The target is a protein containing a PfkB carbohydrate kinase domain, from a TACK group archaeon, and the sequence shown may be just one domain. The binder is a nanobody, numbered sequentially along its chain.

Target: MPKRRFHLVGIGPLFEDLIVDVQAKYTHEIRYERGMMKHLCLEAGLKEAATRFGRSTGGSAANVVCTLSRLGDYSLGYFTKLGLDAISEWLINDLRGFGVNTDGIIREEGEAGASIIVTDPTIRDRSIISHRGIGDIMSPIDIRRKKNTFLTPNGTTLTASQELQRLKQLWI

Starting nanobody: EVQLVESGGGVVQPGGSLRLSCVASRIKQGFYIPAWYRQTPGNQRDWLATINKRGTAEYADSVKGRFTVSRDNAKNTVYLQMNSLRPEDTALYYCRDPYFNYWGQGTLVTVSS

Modelled complex:
Amino acid sequence: MPKRRFHLVGIGPLFEDLIVDVQAKYTHEIRYERGMMKHLCLEAGLKEAATRFGRSTGGSAANVVCTLSRLGDYSLGYFTKLGLDAISEWLINDLRGFGVNTDGIIREEGEAGASIIVTDPTIRDRSIISHRGIGDIMSPIDIRRKKNTFLTPNGTTLTASQELQRLKQLWI
Amino acid sequence: EVQLVESGGGVVQPGGSLRLSCVASRIKQGFYIPAWYRQTPGNQRDWLATINKRGTAEYADSVKGRFTVSRDNAKNTVYLQMNSLRPEDTALYYCRDPYFNYWGQGTLVTVSS
């Protein structure tokens, strides 16, 4: 396979984000010593219907890489470790839909990460419960050993969304 | 408010060809990075092809060499030319723009003798 020059390669765990909007009646303010805090309060054992349900690819580096696919004709890649399960396959398919190259993704036995994101649409915050999956097992040594396989000379590698946001600002 | 409408599906014999179209309406800027997917009953949607604004296309291995994605930005239309069709290509075919997270309603392709 010929080596490909990428403008950017994202690195980091991927998550299946399950986004659930709940009714506003479950958000309460509770006073603590350091101020008022908002809490999402659900009665144990209660079944609750979501007002909205969404599914998307999550992960800080993934969010930035997918946003970059919007901004122009960039050659984008992604490096991570995923499982062999249906969630991992879904994540790969979703990235490919954004035009992100997935040849650098390592597939091993294990489960993909997932996040349950609970949102009250009347506030600008969310509660997140995550299962981090096999992506947390990826080490800096794995990244270094694969660097030349996934990056062509003069390509840019991003390991955190903070650096990508800085590059995005310079681009504008 | 954005609407994606797929068309061109139908019944075709093995070895035949079909051309699918996806028209975007009520999008002032048109497609950003359109993609085609397909789905068989009981399975998730599988990615097939993506084409960027420069016209550079990527394909799933299962369709590479048989399918060609193209776009006509003046008509806000994306095409999927499907050649050498096989019974396993029978599926509901979807158009998507992942940037807007919009899906079309799908167009059915049946490959059978």

The site includes the target's helical residues S69 to L71, a helical stretch from A86 to F98, and loop residues G72, D73 and G99. Every structure and effect described here is computed, not measured. Each mutant is compared with the template, the best design so far, which at first is the starting nanobody.

If the binder carries R96K, does it bind the target more strongly?

Prediction: No, it binds far more weakly. The binder's R96, in CDR3, forms a salt bridge with target D94, whereas the lysine mutant has no reliable modelled pose. Lysine keeps the charge, so arginine's reach or its forked hydrogen-bonding tip probably matters.

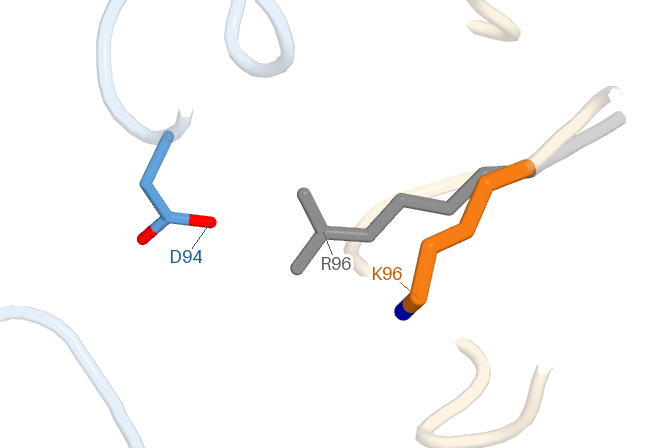
R96K beside target D94, with the old side chain gray, the new one orange and the target's residues blue. Only one of the repeated predictions is pictured each time, with dashes for its possible hydrogen bonds; the description keeps to bonds found in a majority of the models.

Is complex formation favoured or disfavoured by T50G?

Prediction: Strongly disfavoured. In CDR2, the binder's T50 hydrogen-bonds to the backbone of target R96. Glycine has no hydroxyl to offer and makes the chain more flexible, either of which could explain why no convincing complex emerges.

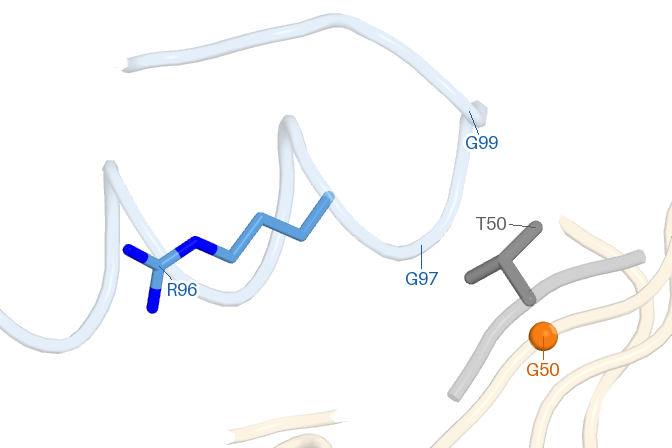
T50G with target R96, G97 and G99.

With I33V and F100Y, does the binder become less sticky toward the target?

Prediction: Yes, much less sticky, and its placement becomes uncertain. The binder's I33, in CDR1, rests against target F98, while its F100, in CDR3, makes no consistent contact. The shorter valine may loosen the packing, but the two mutations cannot be judged separately.

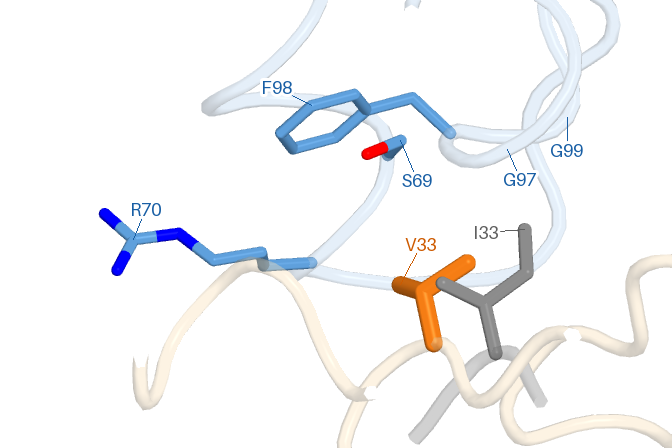
I33V with target S69, R70 and F98.

If you try E58Q with R96Q, what do you anticipate for binding?

Prediction: A steep decline, with no dependable pose. The binder's E58, in CDR2, pairs with target R4, and its R96 with target D94. Neutral glutamines can form neither salt bridge, though the share of each loss is unknown.

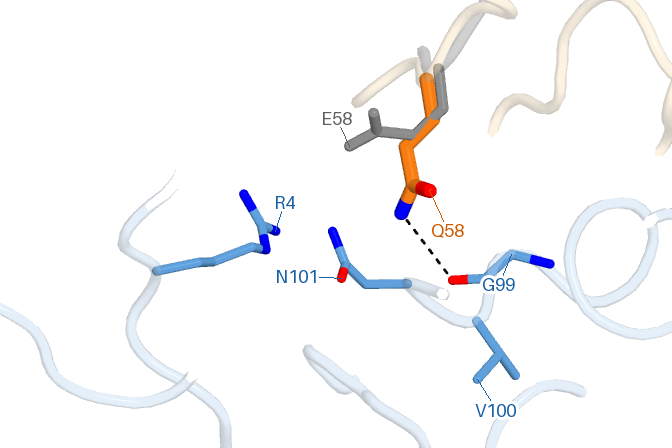
E58Q with target R4 and G99.

Does carrying T50K and K53N strengthen binding?

Prediction: No, binding weakens sharply, and the model cannot place the binder with confidence. In CDR2, T50 bonds to the target backbone, while K53 only grazes target D73. A long, charged lysine may fit poorly at 50, although K53N could contribute.

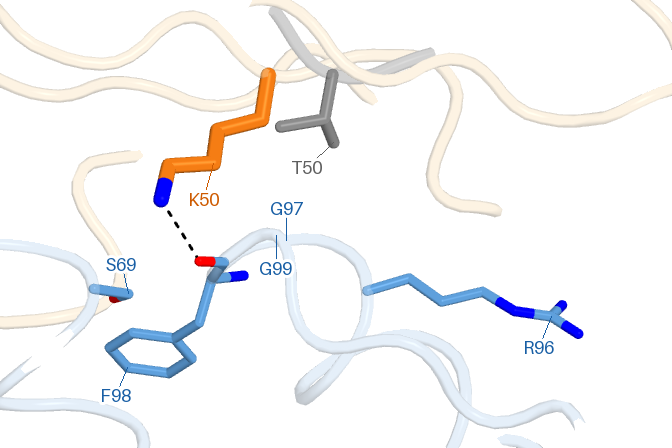
T50K with target R96, G97 and F98.

Does K53R favour or disfavour the complex?

Prediction: Neither; formation is about the same. The binder's lysine brushes target D73, and arginine finds no lasting partner, suggesting a peripheral position. The template is unchanged.

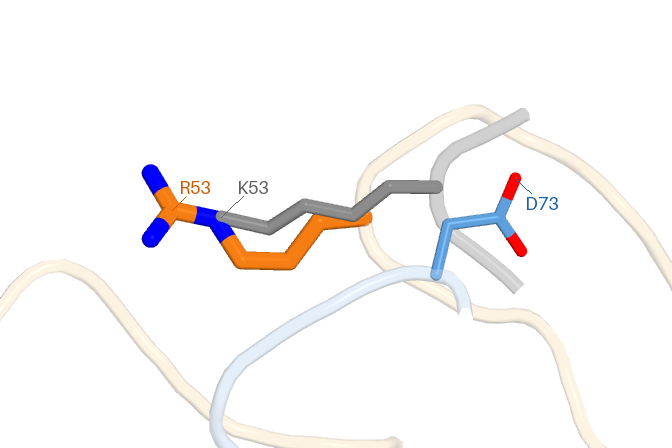
K53R near target D73.

Do R96D and P98N make the binder less sticky?

Prediction: Yes, less sticky, with no trustworthy pose. In the template's CDR3, R96 pairs with target D94 and P98 lies against target G97 and F98. Aspartate may be repelled by D94, and asparagine gives up proline's rigid, nonpolar ring.

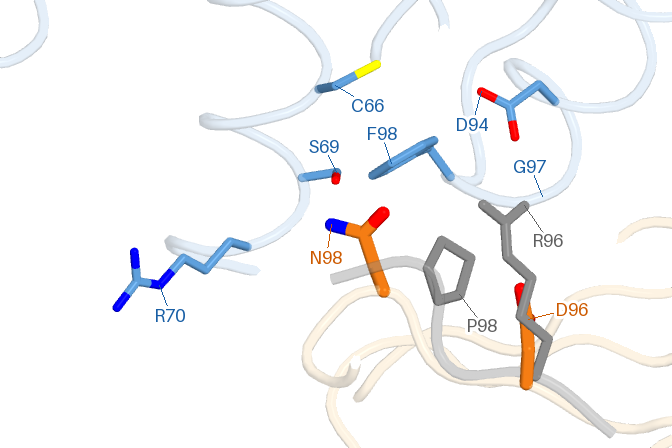
R96D and P98N, in superposition, with target D94, G97 and F98.

What do you expect for binding from R54F?

Prediction: An improvement. The binder's R54, in CDR2, leans on target D73 without a salt bridge, whereas phenylalanine covers both G72 and D73. A flat ring plausibly suits the backbone that glycine leaves exposed.

Elsewhere, binder I33 gains contact with target S69, T50 adds a hydrogen bond to the backbone of target G97, and framework W47 trades packing on target N93 for G97. This mutant becomes the template.

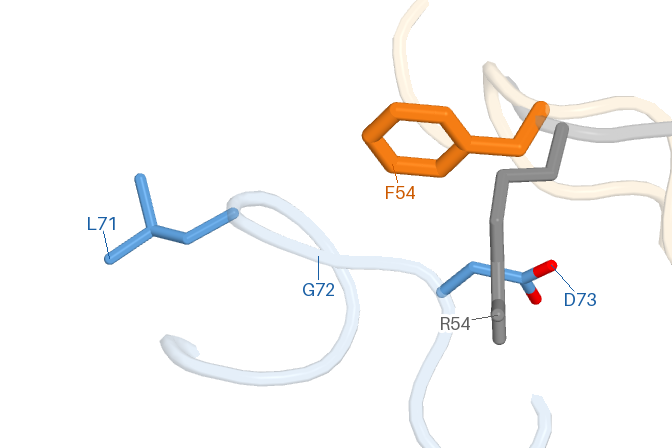
R54F, in superposition, with target L71, G72 and D73.

If the binder carries N52I and F54S, does binding get stronger?

Prediction: No, it weakens. The binder's N52, in CDR2, hydrogen-bonds to target D73, which isoleucine cannot do. Serine at 54 still touches D73 but no longer G72, and binder T56 also loses its bond to D73. Both polar and packing losses may count.

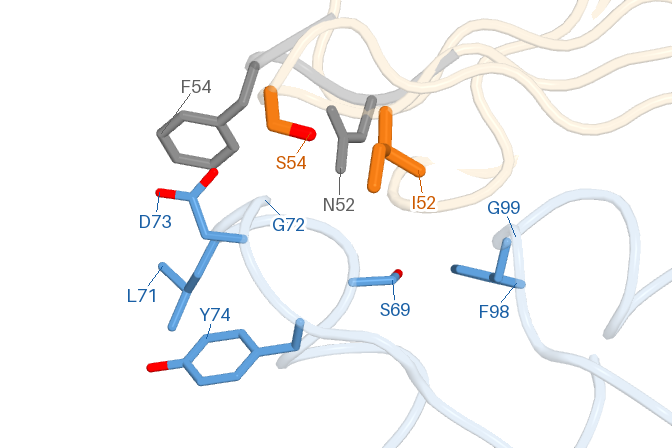
N52I and F54S with target G72 and D73.

Is the complex favoured or disfavoured by F54L with T56S?

Prediction: Disfavoured. Leucine keeps contact with target D73 but misses G72, and serine, despite its hydroxyl, fails to hold T56's bond to D73. Binder I33 also leaves target S69. Shape seems to matter in CDR2, though neither mutation is isolated.

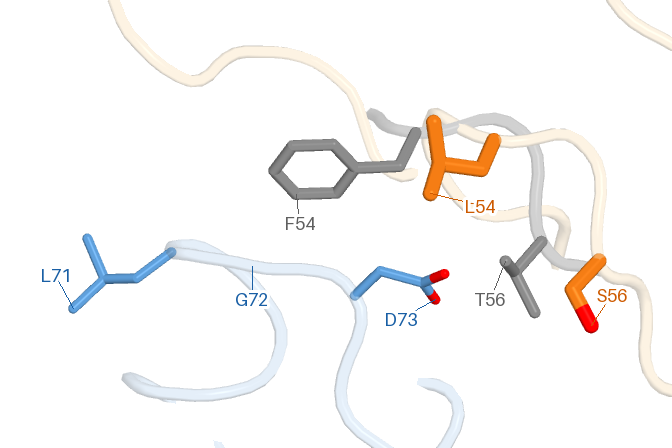
F54L and T56S with target L71, G72 and D73.

With E58K and Y99P, is the binder less sticky?

Prediction: No, it becomes stickier. Position 58 gives up its salt bridge with target R4, and the lysine instead packs against target G99 and hydrogen-bonds to its backbone. In CDR3, Y99 touches and hydrogen-bonds to target R70; proline loses the bond but contacts both R70 and F98, perhaps also stiffening the loop. Either mutation could drive the gain, and both enter the template.

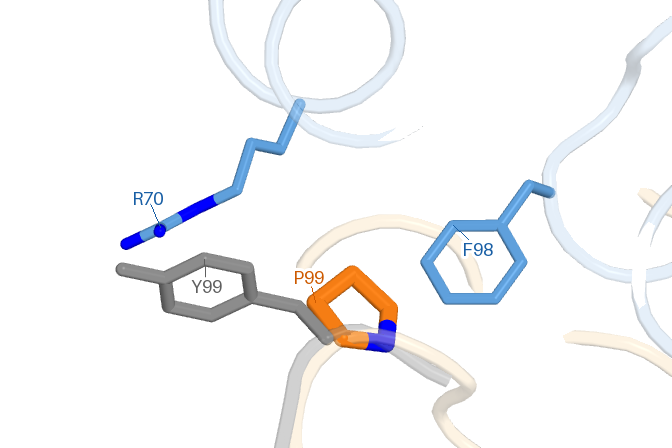
Y99P with target R70 and F98.

What happens to binding if you try K53R with F54R?

Prediction: A decline. The binder's K53 skims target R70 in this template, and its replacement makes no stable contact. Arginine at 54 keeps target D73 but loses G72, and T56's bond to D73 disappears. Since K53R alone changed little earlier, losing the ring is the likelier cause.

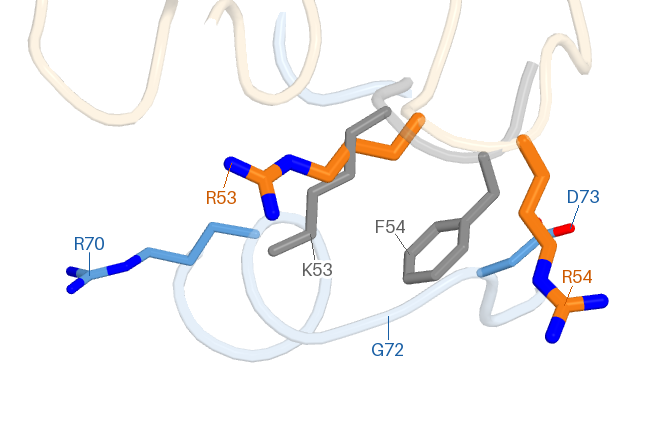
K53R and F54R with target R70, G72 and D73.

Does the binder hold on more tightly with F54D?

Prediction: No, it holds far more weakly, and no clear pose remains. Aspartate removes the ring covering target G72 and D73 and probably brings a repelling negative charge close to D73.

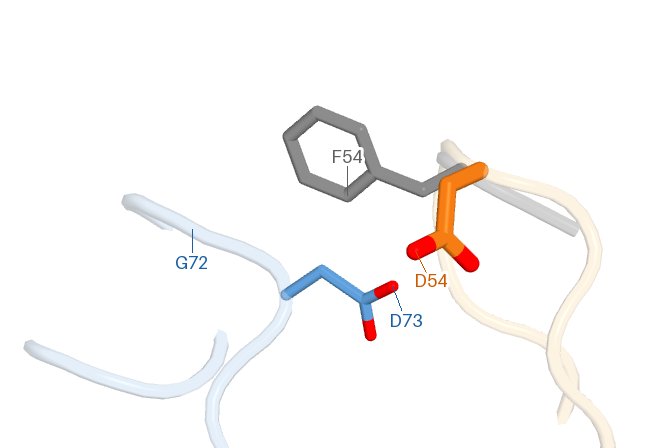
F54D, in superposition, with target G72 and D73.

Do A35Q and T50Y favour or disfavour complex formation?

Prediction: They strongly disfavour it. In CDR1, A35 only just reaches target G97, while glutamine packs there and bonds to its backbone. Tyrosine at 50 contacts target F98 and G99 but forfeits threonine's bonds to the backbone of target R96 and G97.

In the framework, Y37 loses its packing on target N93, and Q44 its packing on target W90. The bulkier pair may be wedging the surfaces apart.

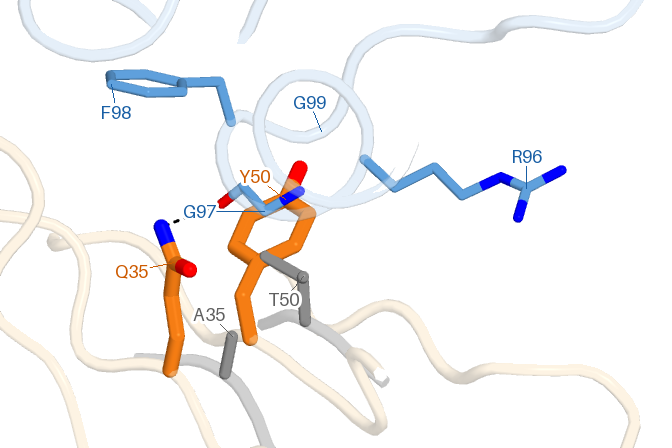
A35Q and T50Y with target R96, G97, F98 and G99.

Does the T50L and F54E mutant stick less well?

Prediction: Yes, far less well, with no credible pose. Leucine cannot make T50's two hydrogen bonds to the target backbone, and glutamate replaces the ring with an acid near target D73. Either might be enough, given T50G and F54D.

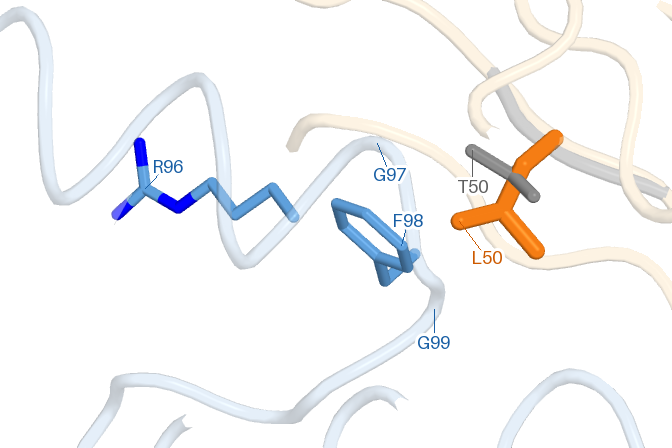
T50L, in superposition, with target R96 and G97.

If you try Y32D with K58H, what outcome do you anticipate?

Prediction: An improvement. In CDR1, Y32 hardly meets target R70, whereas aspartate packs against it and forms a salt bridge. Histidine at 58 stays on target G99 but loses lysine's hydrogen bond. Binder T50 gains contact with target G99, and F54 with target L71. The new charge pair is a plausible cause, though it is not tested alone. Both mutations join the template.

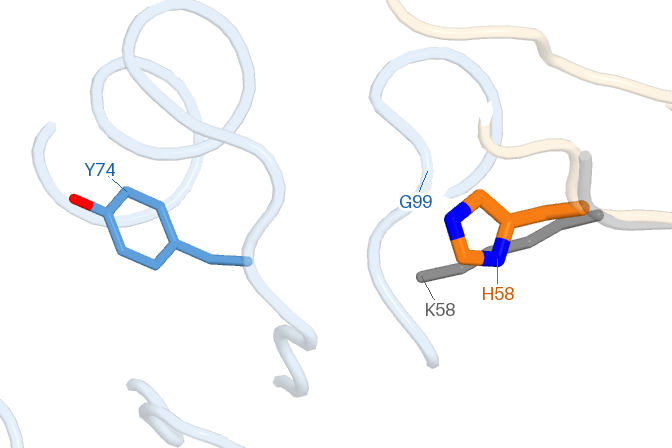
K58H with target Y74 and G99.

If the binder carries I33Y, does its binding get stronger?

Prediction: No, it gets weaker. The binder's I33 sits against target S69 and R70. Tyrosine keeps S69, leaves R70, reaches F98 and G99, and bonds to the F98 backbone. Meanwhile, binder T50 loses target G99, and Q44 loses a hydrogen bond to the backbone of target A86. The larger ring may nudge the binder out of position.

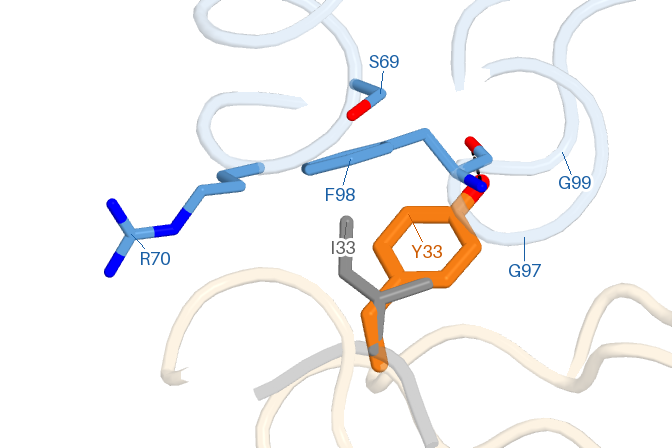
I33Y with target S69, R70, F98 and G99.

The best design overall carries Y32D, R54F, E58H and Y99P. It has a confidently modelled interface and is predicted to bind far better than the starting nanobody.

Final design: EVQLVESGGGVVQPGGSLRLSCVASRIKQGFDIPAWYRQTPGNQRDWLATINKFGTAHYADSVKGRFTVSRDNAKNTVYLQMNSLRPEDTALYYCRDPPFNYWGQGTLVTVSS

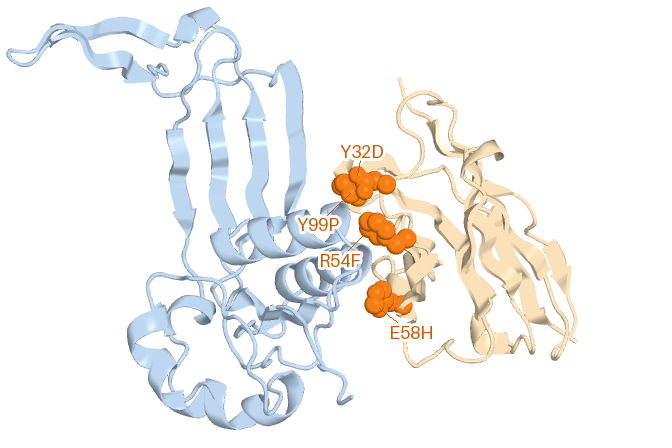
The whole final complex, with the target pale blue, the binder pale orange and the side chains that differ from the start as orange spheres.

For this target, the predictions favour arginine at binder position 96 to pair with target D94, and a small, hydroxyl-bearing threonine at 50 to bond to the backbone of target R96 and G97. They favour phenylalanine at 54 over target L71 to D73, with the binder's N52 and T56 hydrogen-bonding to D73.

Around target R70 and F98, the preferred binder offers an acid at 32, isoleucine at 33 and prolines at 98 and 99, while its H58 rests on target G99. Support for D32, H58 and P99 comes only from paired mutations. The framework's Y37, Q44 and W47 line the target helix from A86 to R96.

The predictions argue against replacing the binder's T50 or R96, placing an acid at 54, or adding bulk at 33, even when a larger side chain brings new contacts.